Engineer: The target is the quinol monooxygenase YgiN from Bacteroidota: MHIYLTAFIKAAPGKEAALKDFLLNMVSESKKEAACLRYDLQEEVGQPGSFIFHELWESEEGLTAHNSTPHIKAFAAEAPNLLGAPVQIIKGHLVTK

The starting binder is a nanobody: EVQLQASGGGLVQAGGSLRLSCAASGSDYFIYSMAWYRQSPGKERELVAKSEFGRTNYADSVKGRFTISNDAAKNTVDLQMNSLKPEDTAVYYCNAQVAPFDSANDEYYDVWGQGTQVTVSS

Predicted starting complex, target first:
Amino acid sequence: MHIYLTAFIKAAPGKEAALKDFLLNMVSESKKEAACLRYDLQEEVGQPGSFIFHELWESEEGLTAHNSTPHIKAFAAEAPNLLGAPVQIIKGHLVTK
Amino acid sequence: EVQLQASGGGLVQAGGSLRLSCAASGSDYFIYSMAWYRQSPGKERELVAKSEFGRTNYADSVKGRFTISNDAAKNTVDLQMNSLKPEDTAVYYCNAQVAPFDSANDEYYDVWGQGTQVTVSS
Repeated sequence: MHIYLTAFIKAAPGKEAALKDFLLNMVSESKKEAACLRYDLQEEVGQPGSFIFHELWESEEGLTAHNSTPHIKAFAAEAPNLLGAPVQIIKGHLVTK
Repeated sequence: EVQLQASGGGLVQAGGSLRLSCAASGSDYFIYSMAWYRQSPGKERELVAKSEFGRTNYADSVKGRFTISNDAAKNTVDLQMNSLKPEDTAVYYCNAQVAPFDSANDEYYDVWGQGTQVTVSS
């Protein structure tokens, strides 16, 4: 069953550009994962440093494997330096056809 | 689970330097704050340095002498201790506040490392 995931990530003050660069590299690496069907990064209009991910994963197993990759581990290690708030993650299932 | 391993303690003369390192292991967790605490015999554990959400804070007694830093390549949070004094003698503990990737967004908990002894001789 496909997993839809939305994440909200906010930079610490003064870290907006550094976080953006880090997340863009994470997009590049995540798209190489076979289970990754979508990995889109947006920046909120009028809110520099507030980012939104829209992700689609082939399965829960694929998302679990993603969370153990070197690029996600690197992001988790940088969180104290780059993030100004906790990451918010929402999983959903498609209700439209 | 996240596990913390502190290292780098030892014996040093007053005026010397030591670098403590706190290595985090485990998967599927964000680490939102990293801190160093210390405890001398008969005293309460006190905060030495903390890094969270792009900010650093230091106890007054160590300002200008100690620096907390994150080494993402080694997955460590380090405490550089310069100009050490006998009063800095203590067991040093690292601490992290962590949240799993897949749990409720408000769930944080503390993880503590084993202490590492720092002894500063006069």

Where do they meet?

Analyst: The site runs along the target from a largely helical stretch, Asn67 to Asn81, through a loop, Leu83 to Val87, into a strand beginning at Gln88. All three binder CDRs reach it, as does some framework. Numbering is sequential along each chain, with no antibody scheme. Every structure and binding effect here is computed, not measured.

Engineer: In the binder's CDR3, Phe101 rests against target Asn67, Ile72 and Ala76, and Tyr108 against target Pro86. Which direction does binding move with F101L+Y108N?

Analyst: Downward, in the prediction. No reliable binding arrangement emerges. Losing two aromatic rings probably removes useful nonpolar surface, but this round can't separate their effects.

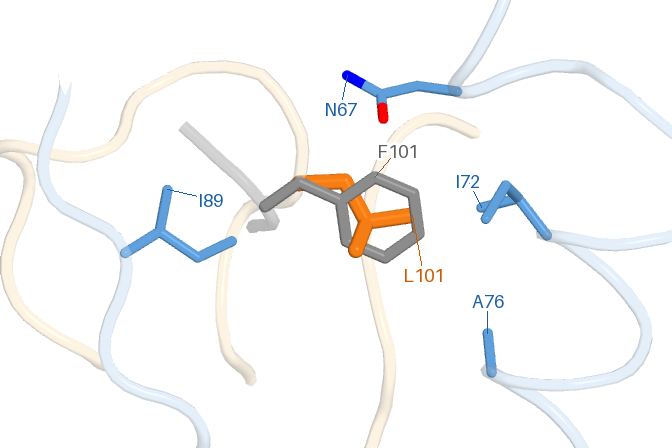
F101L beside target Asn67, Ile72, Ala76 and Ile89, with the old side chain gray, the new one orange and target residues blue. In every panel, a dashed line is a polar contact in that particular model; the text counts only contacts that most of the models share.

Engineer: Tyr29 in CDR1 only grazes target Ala76. How does Y29W stack up against the starting design?

Analyst: Roughly level in predicted binding, so it isn't adopted. Tryptophan grazes the same alanine, and binder Tyr32 picks up target Ala79. Position 29 seems too peripheral for a larger ring to help.

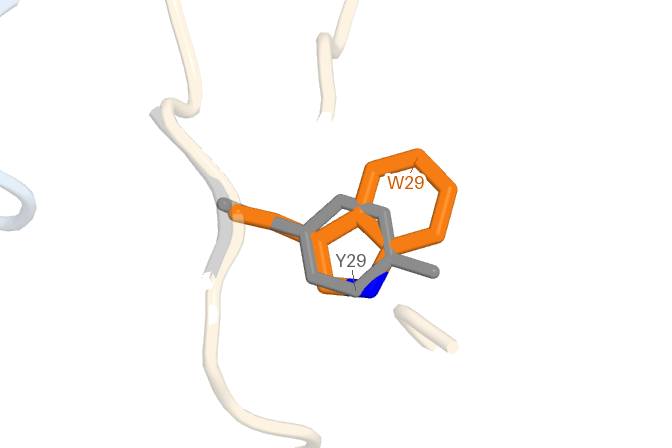
Y29W, with no target residue near enough to draw.

Engineer: Binder Asp102 has no lasting target contact, and Tyr29 has just that light touch. Y29R+D102G: keep or toss?

Analyst: Toss; predicted binding worsens. The binder's placement becomes uncertain. Glycine might loosen CDR3, or the charge changes might be unwelcome, but no contacts are available to settle it.

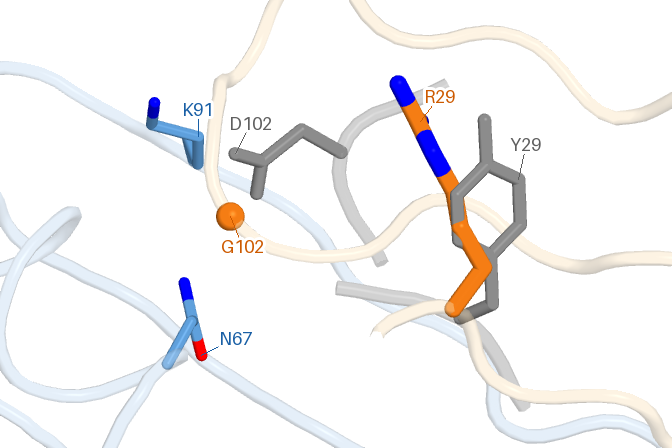
Y29R+D102G with target Asn67 and Lys91.

Engineer: Ile31 in CDR1 sits against target Pro80. Does I31K reduce the binder's hold?

Analyst: No, the predicted hold becomes much firmer, and this becomes the current lead. Lysine only brushes Pro80, but binder Phe30 gains target Ala79, while framework Asn70 and Ala72 gain target Pro80 and Ala77, respectively. Trading a branched side chain for a flexible one may let the surrounding surface settle against the helix.

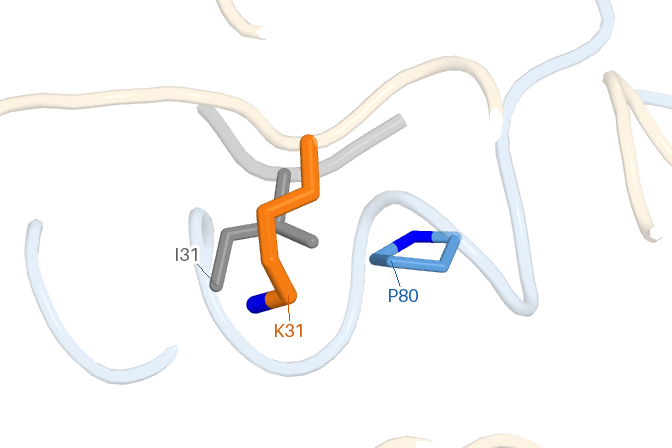
I31K beside target Pro80.

Engineer: Arg55 in CDR2 makes no consistent contact. What's the binding verdict on R55K?

Analyst: Favorable: stronger predicted binding, so it joins I31K in the current lead. Lysine keeps the positive charge and also stays clear of the target, so the contacts don't explain the gain.

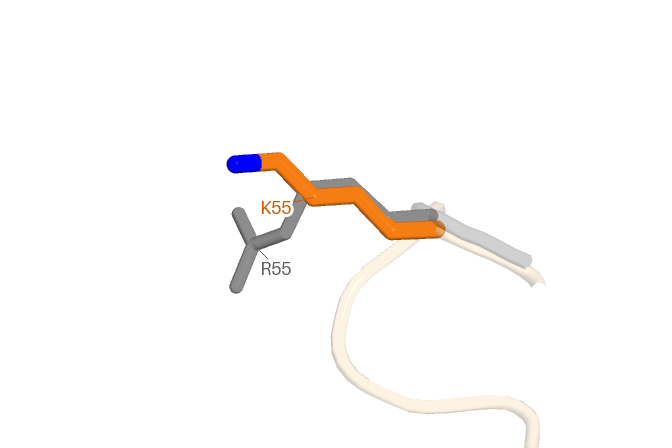
R55K, with no target residue within drawing range.

Engineer: Binder Asp28 now touches target Asn67, while binder Tyr32 lies on target Pro86 and hydrogen-bonds to Val87's backbone. Which way does binding go with D28W+Y32F?

Analyst: Downward, as modelled. Trp28 leans on target Lys73 instead, and Phe32 touches Pro86 and Val87 without the hydrogen bond. The added bulk, lost charge or missing bond could each be responsible.

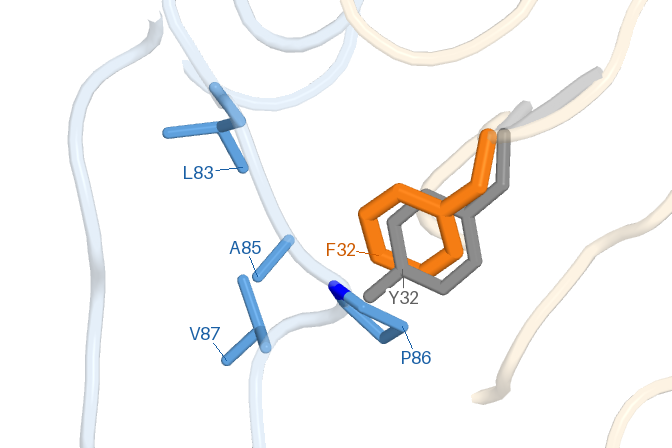
Y32F with target Leu83, Ala85, Pro86 and Val87.

Engineer: Binder Ser27 skims target Lys73, and Phe53 in CDR2 covers target Gly84, Ala85 and Pro86. How does S27F+F53Y compare with the current lead?

Analyst: Behind it in predicted binding. Phe27 finds no stable partner, while Tyr53 covers the same loop residues. An exposed ring at 27 or a poorly accommodated hydroxyl at 53 may be the cost.

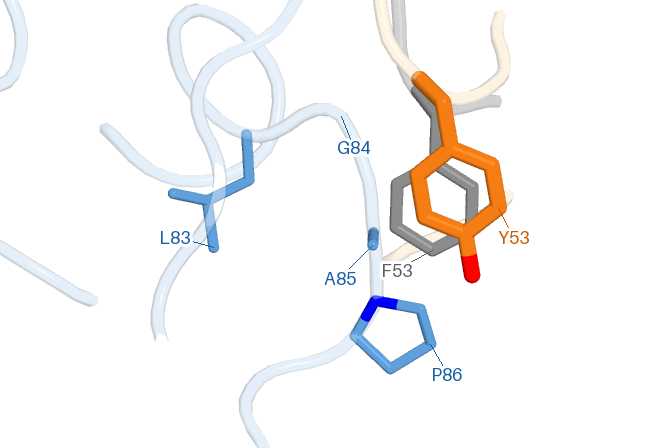
F53Y beside the target loop from Leu83 to Pro86.

Engineer: Phe30 in CDR1 nestles among target Phe75, Ala76, Ala79 and Val87. Keep or toss F30K?

Analyst: Toss; predicted binding worsens sharply, and the complex has no dependable geometry. That patch is nonpolar, so lysine would probably have to bury its charge without compensation.

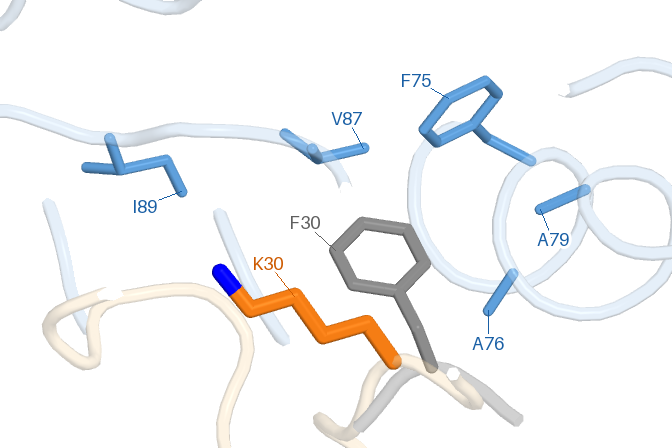
F30K with target Phe75, Ala76, Ala79, Val87 and Ile89.

Engineer: Binder Tyr29 still just reaches target Ala76. Does Y29F loosen the hold?

Analyst: No, the computed hold is about the same, and the current lead keeps tyrosine. Phenylalanine makes the same glancing contact, suggesting the hydroxyl contributes little.

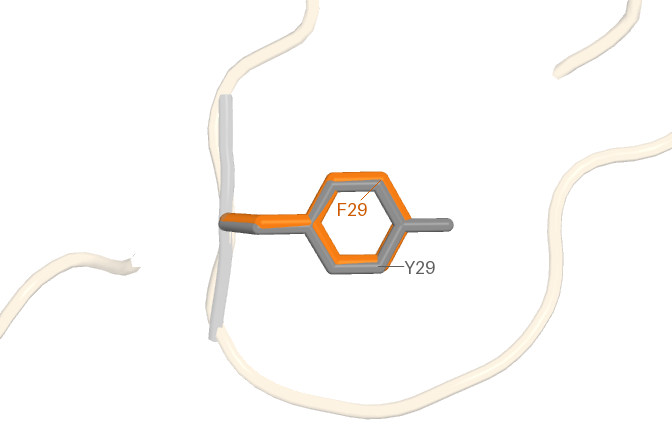
Y29F, with no target residue close enough to show.

Engineer: Binder Tyr108 lies against target Pro86. What's the verdict on Y108R?

Analyst: Indifferent: no real predicted change, so tyrosine stays. Arginine scarcely reaches the proline, which suggests this ring contact is dispensable.

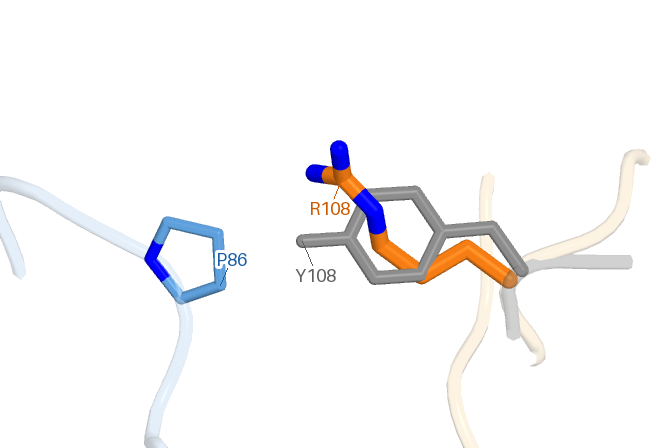
Y108R beside target Pro86.

Engineer: Binder Phe101 still meets target Asn67, Ile72 and Ala76. Where does F101Y move binding?

Analyst: Downward, by prediction. Tyrosine meets the same residues, so the contacts alone give no explanation. Perhaps its hydroxyl gives up water without finding a hydrogen-bond partner.

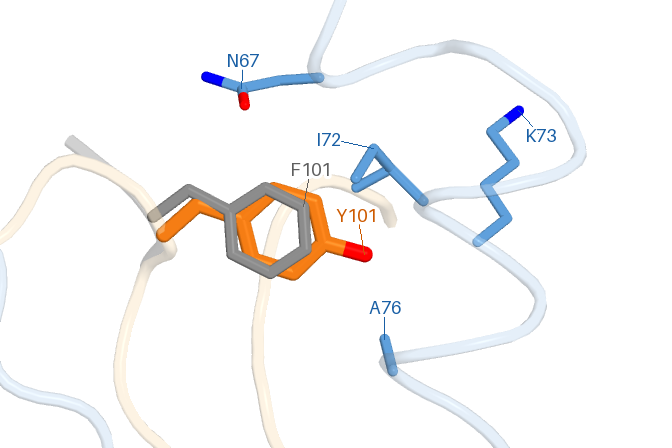
F101Y with target Asn67, Ile72, Lys73 and Ala76.

Engineer: Back to binder Phe30, on target Phe75, Ala76, Ala79 and Val87. How does F30Y stack up against the current lead?

Analyst: It's predicted to fall behind. Tyrosine loses Ala79 and keeps the rest. As with lysine, though less severely, added polarity seems ill suited to this patch.

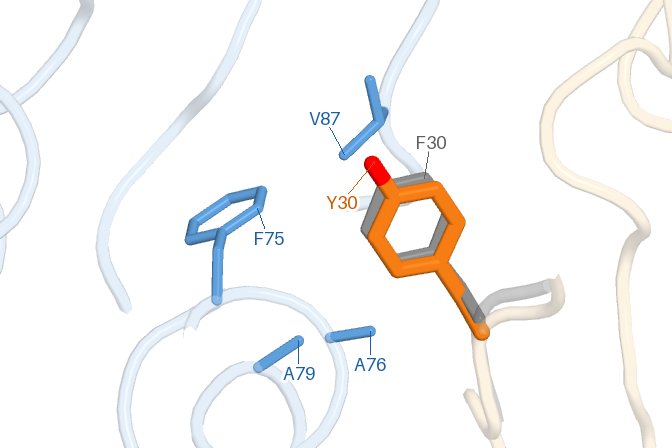
F30Y with target Phe75, Ala76, Ala79 and Val87.

Engineer: Asn105 in CDR3 contacts target Gln88 and hydrogen-bonds to Ile89's backbone. N105Q: keep or toss?

Analyst: Either; predicted binding is essentially unaffected, and asparagine stays. The longer glutamine loses the bond and only brushes Gln88, so that bond apparently brings little net benefit from this position.

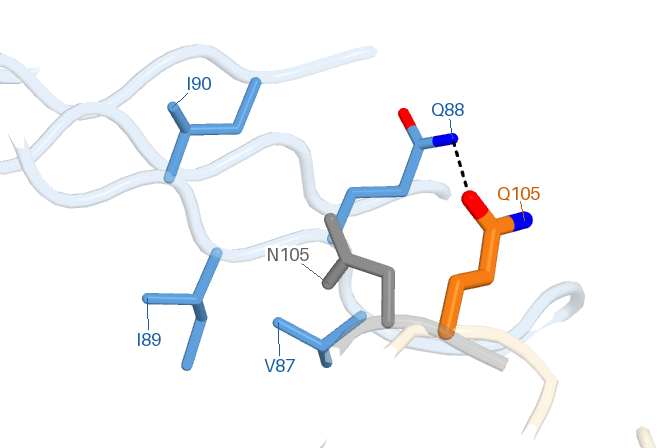
N105Q beside target Val87, Gln88, Ile89 and Ile90.

Engineer: Binder Phe53 covers target Gly84 through Pro86, while Asp106 in CDR3 has no regular partner. Does F53G+D106S weaken the hold?

Analyst: No, the modelled hold becomes firmer, and both substitutions enter the current lead. Gly53 only skims target Ala12, Pro13, Leu83 and Gly84. Ser106 meets target Gln88 and hydrogen-bonds to Ile89's backbone. Binder Lys31 settles onto target Pro80, and binder Tyr32 moves its backbone bond from target Val87 to Gly84. A small, neutral serine may suit the strand better than aspartate, but this round can't assign the credit.

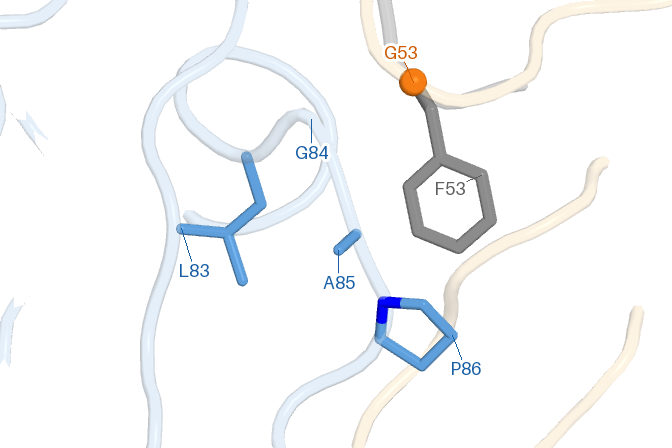
F53G with target Leu83, Gly84, Ala85 and Pro86.

Engineer: Binder Asp28 now forms a salt bridge with target Lys73. What's the verdict on D28H?

Analyst: Indifferent in the prediction, so aspartate remains. Histidine touches and hydrogen-bonds to target Ser68, plausibly offsetting the lost salt bridge.

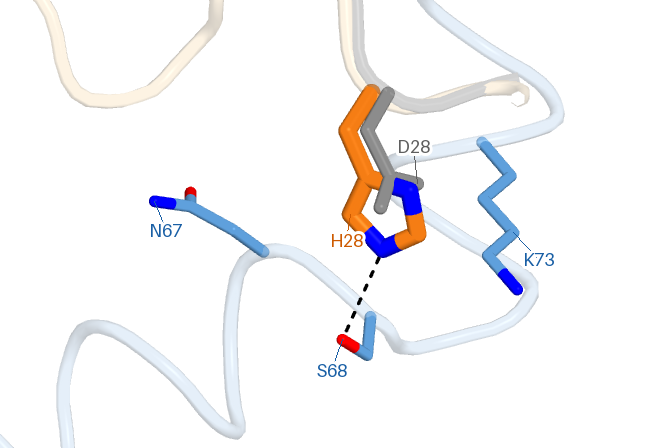
D28H with target Asn67, Ser68 and Lys73.

Engineer: With that bridge in place and binder Gly53 lightly touching the target's loops, which direction does D28H+G53F take binding?

Analyst: Nowhere; the prediction stays flat, and the current lead stands. His28 hydrogen-bonds to target Ser68 and Asn67's backbone, and Phe53 again covers target Gly84 through Pro86. Binder Tyr32 returns its bond to target Val87, binder Phe30 regains target Ala79, and binder Lys31 eases off target Pro80. Since D28H alone is neutral, position 53 seems to accept either residue, pointing indirectly to Ser106 for the earlier gain.

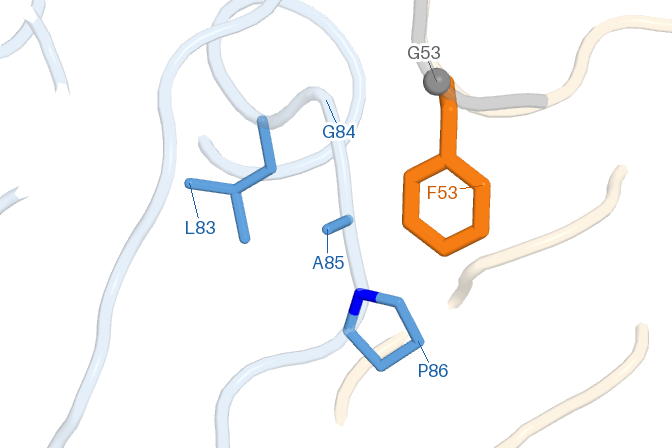
G53F beside the target loop from Leu83 to Pro86.

Engineer: Binder Tyr32 lies along target Gly84, Ala85 and Pro86, hydrogen-bonding to Gly84's backbone. How does Y32F alone compare with the current lead?

Analyst: Roughly level in predicted binding, so it isn't carried forward. The ring keeps those contacts without the bond, suggesting it matters more than the hydroxyl. That casts suspicion on the tryptophan in D28W+Y32F, although the interface has shifted since.

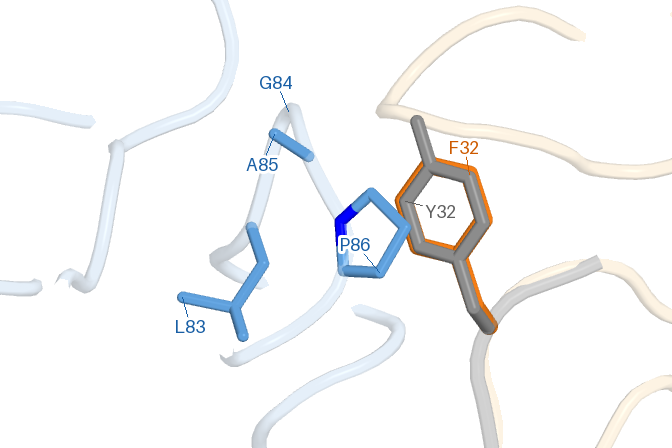
Y32F with target Leu83, Gly84, Ala85 and Pro86.

Engineer: Binder Lys31 rests on target Pro80, and binder Phe101 on target Asn67, Ile72 and Ala76. Keep or toss K31G+F101D?

Analyst: Toss; predicted binding drops steeply, with no trustworthy placement of the binder. Aspartate likely puts charge against a mostly nonpolar surface, and glycine may slacken CDR1. Either or both could do the damage.

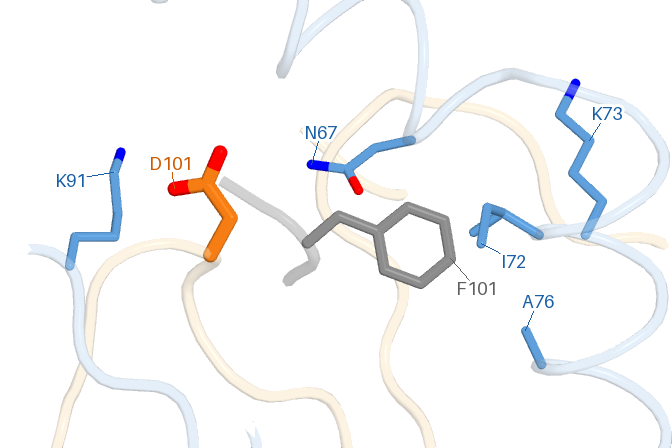
F101D with target Asn67, Ile72, Lys73, Ala76 and Lys91.

Engineer: Which design comes out best overall?

Analyst: The one carrying I31K+F53G+R55K+D106S, with a confidently modelled interface and far better predicted binding than the start: EVQLQASGGGLVQAGGSLRLSCAASGSDYFKYSMAWYRQSPGKERELVAKSEGGKTNYADSVKGRFTISNDAAKNTVDLQMNSLKPEDTAVYYCNAQVAPFDSANSEYYDVWGQGTQVTVSS

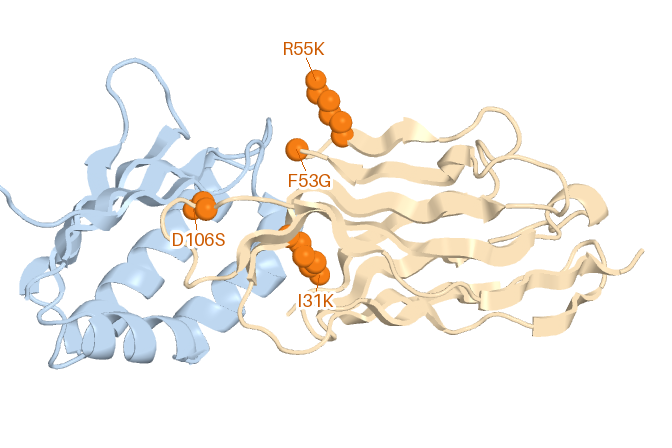
The whole complex, with the target pale blue, the binder pale orange and side chains that differ from the start as orange spheres.

Engineer: So what does this target want from a binder?

Analyst: The predictions favor phenylalanine at binder position 30, against target Phe75, Ala76, Val87 and Ile89, and at 101, against target Asn67, Ile72 and Ala76. Around those apparent anchors, they prefer lysine to isoleucine at 31 and, for unclear reasons, to arginine at 55. The best design also lays a ring at 32 over the target loop, bonds Ser106 to the strand backbone, and holds framework Asn70, Ala72 and Asn75 against the helix.

Binder positions 28, 29, 53, 105 and 108 tolerate some substitutions, though pairs that put bulky rings at 27 or 28 fare worse. Above all, the predictions favor keeping polarity away from 30 and 101: even a hydroxyl costs modelled binding, and the steepest losses come in designs that place a charge there.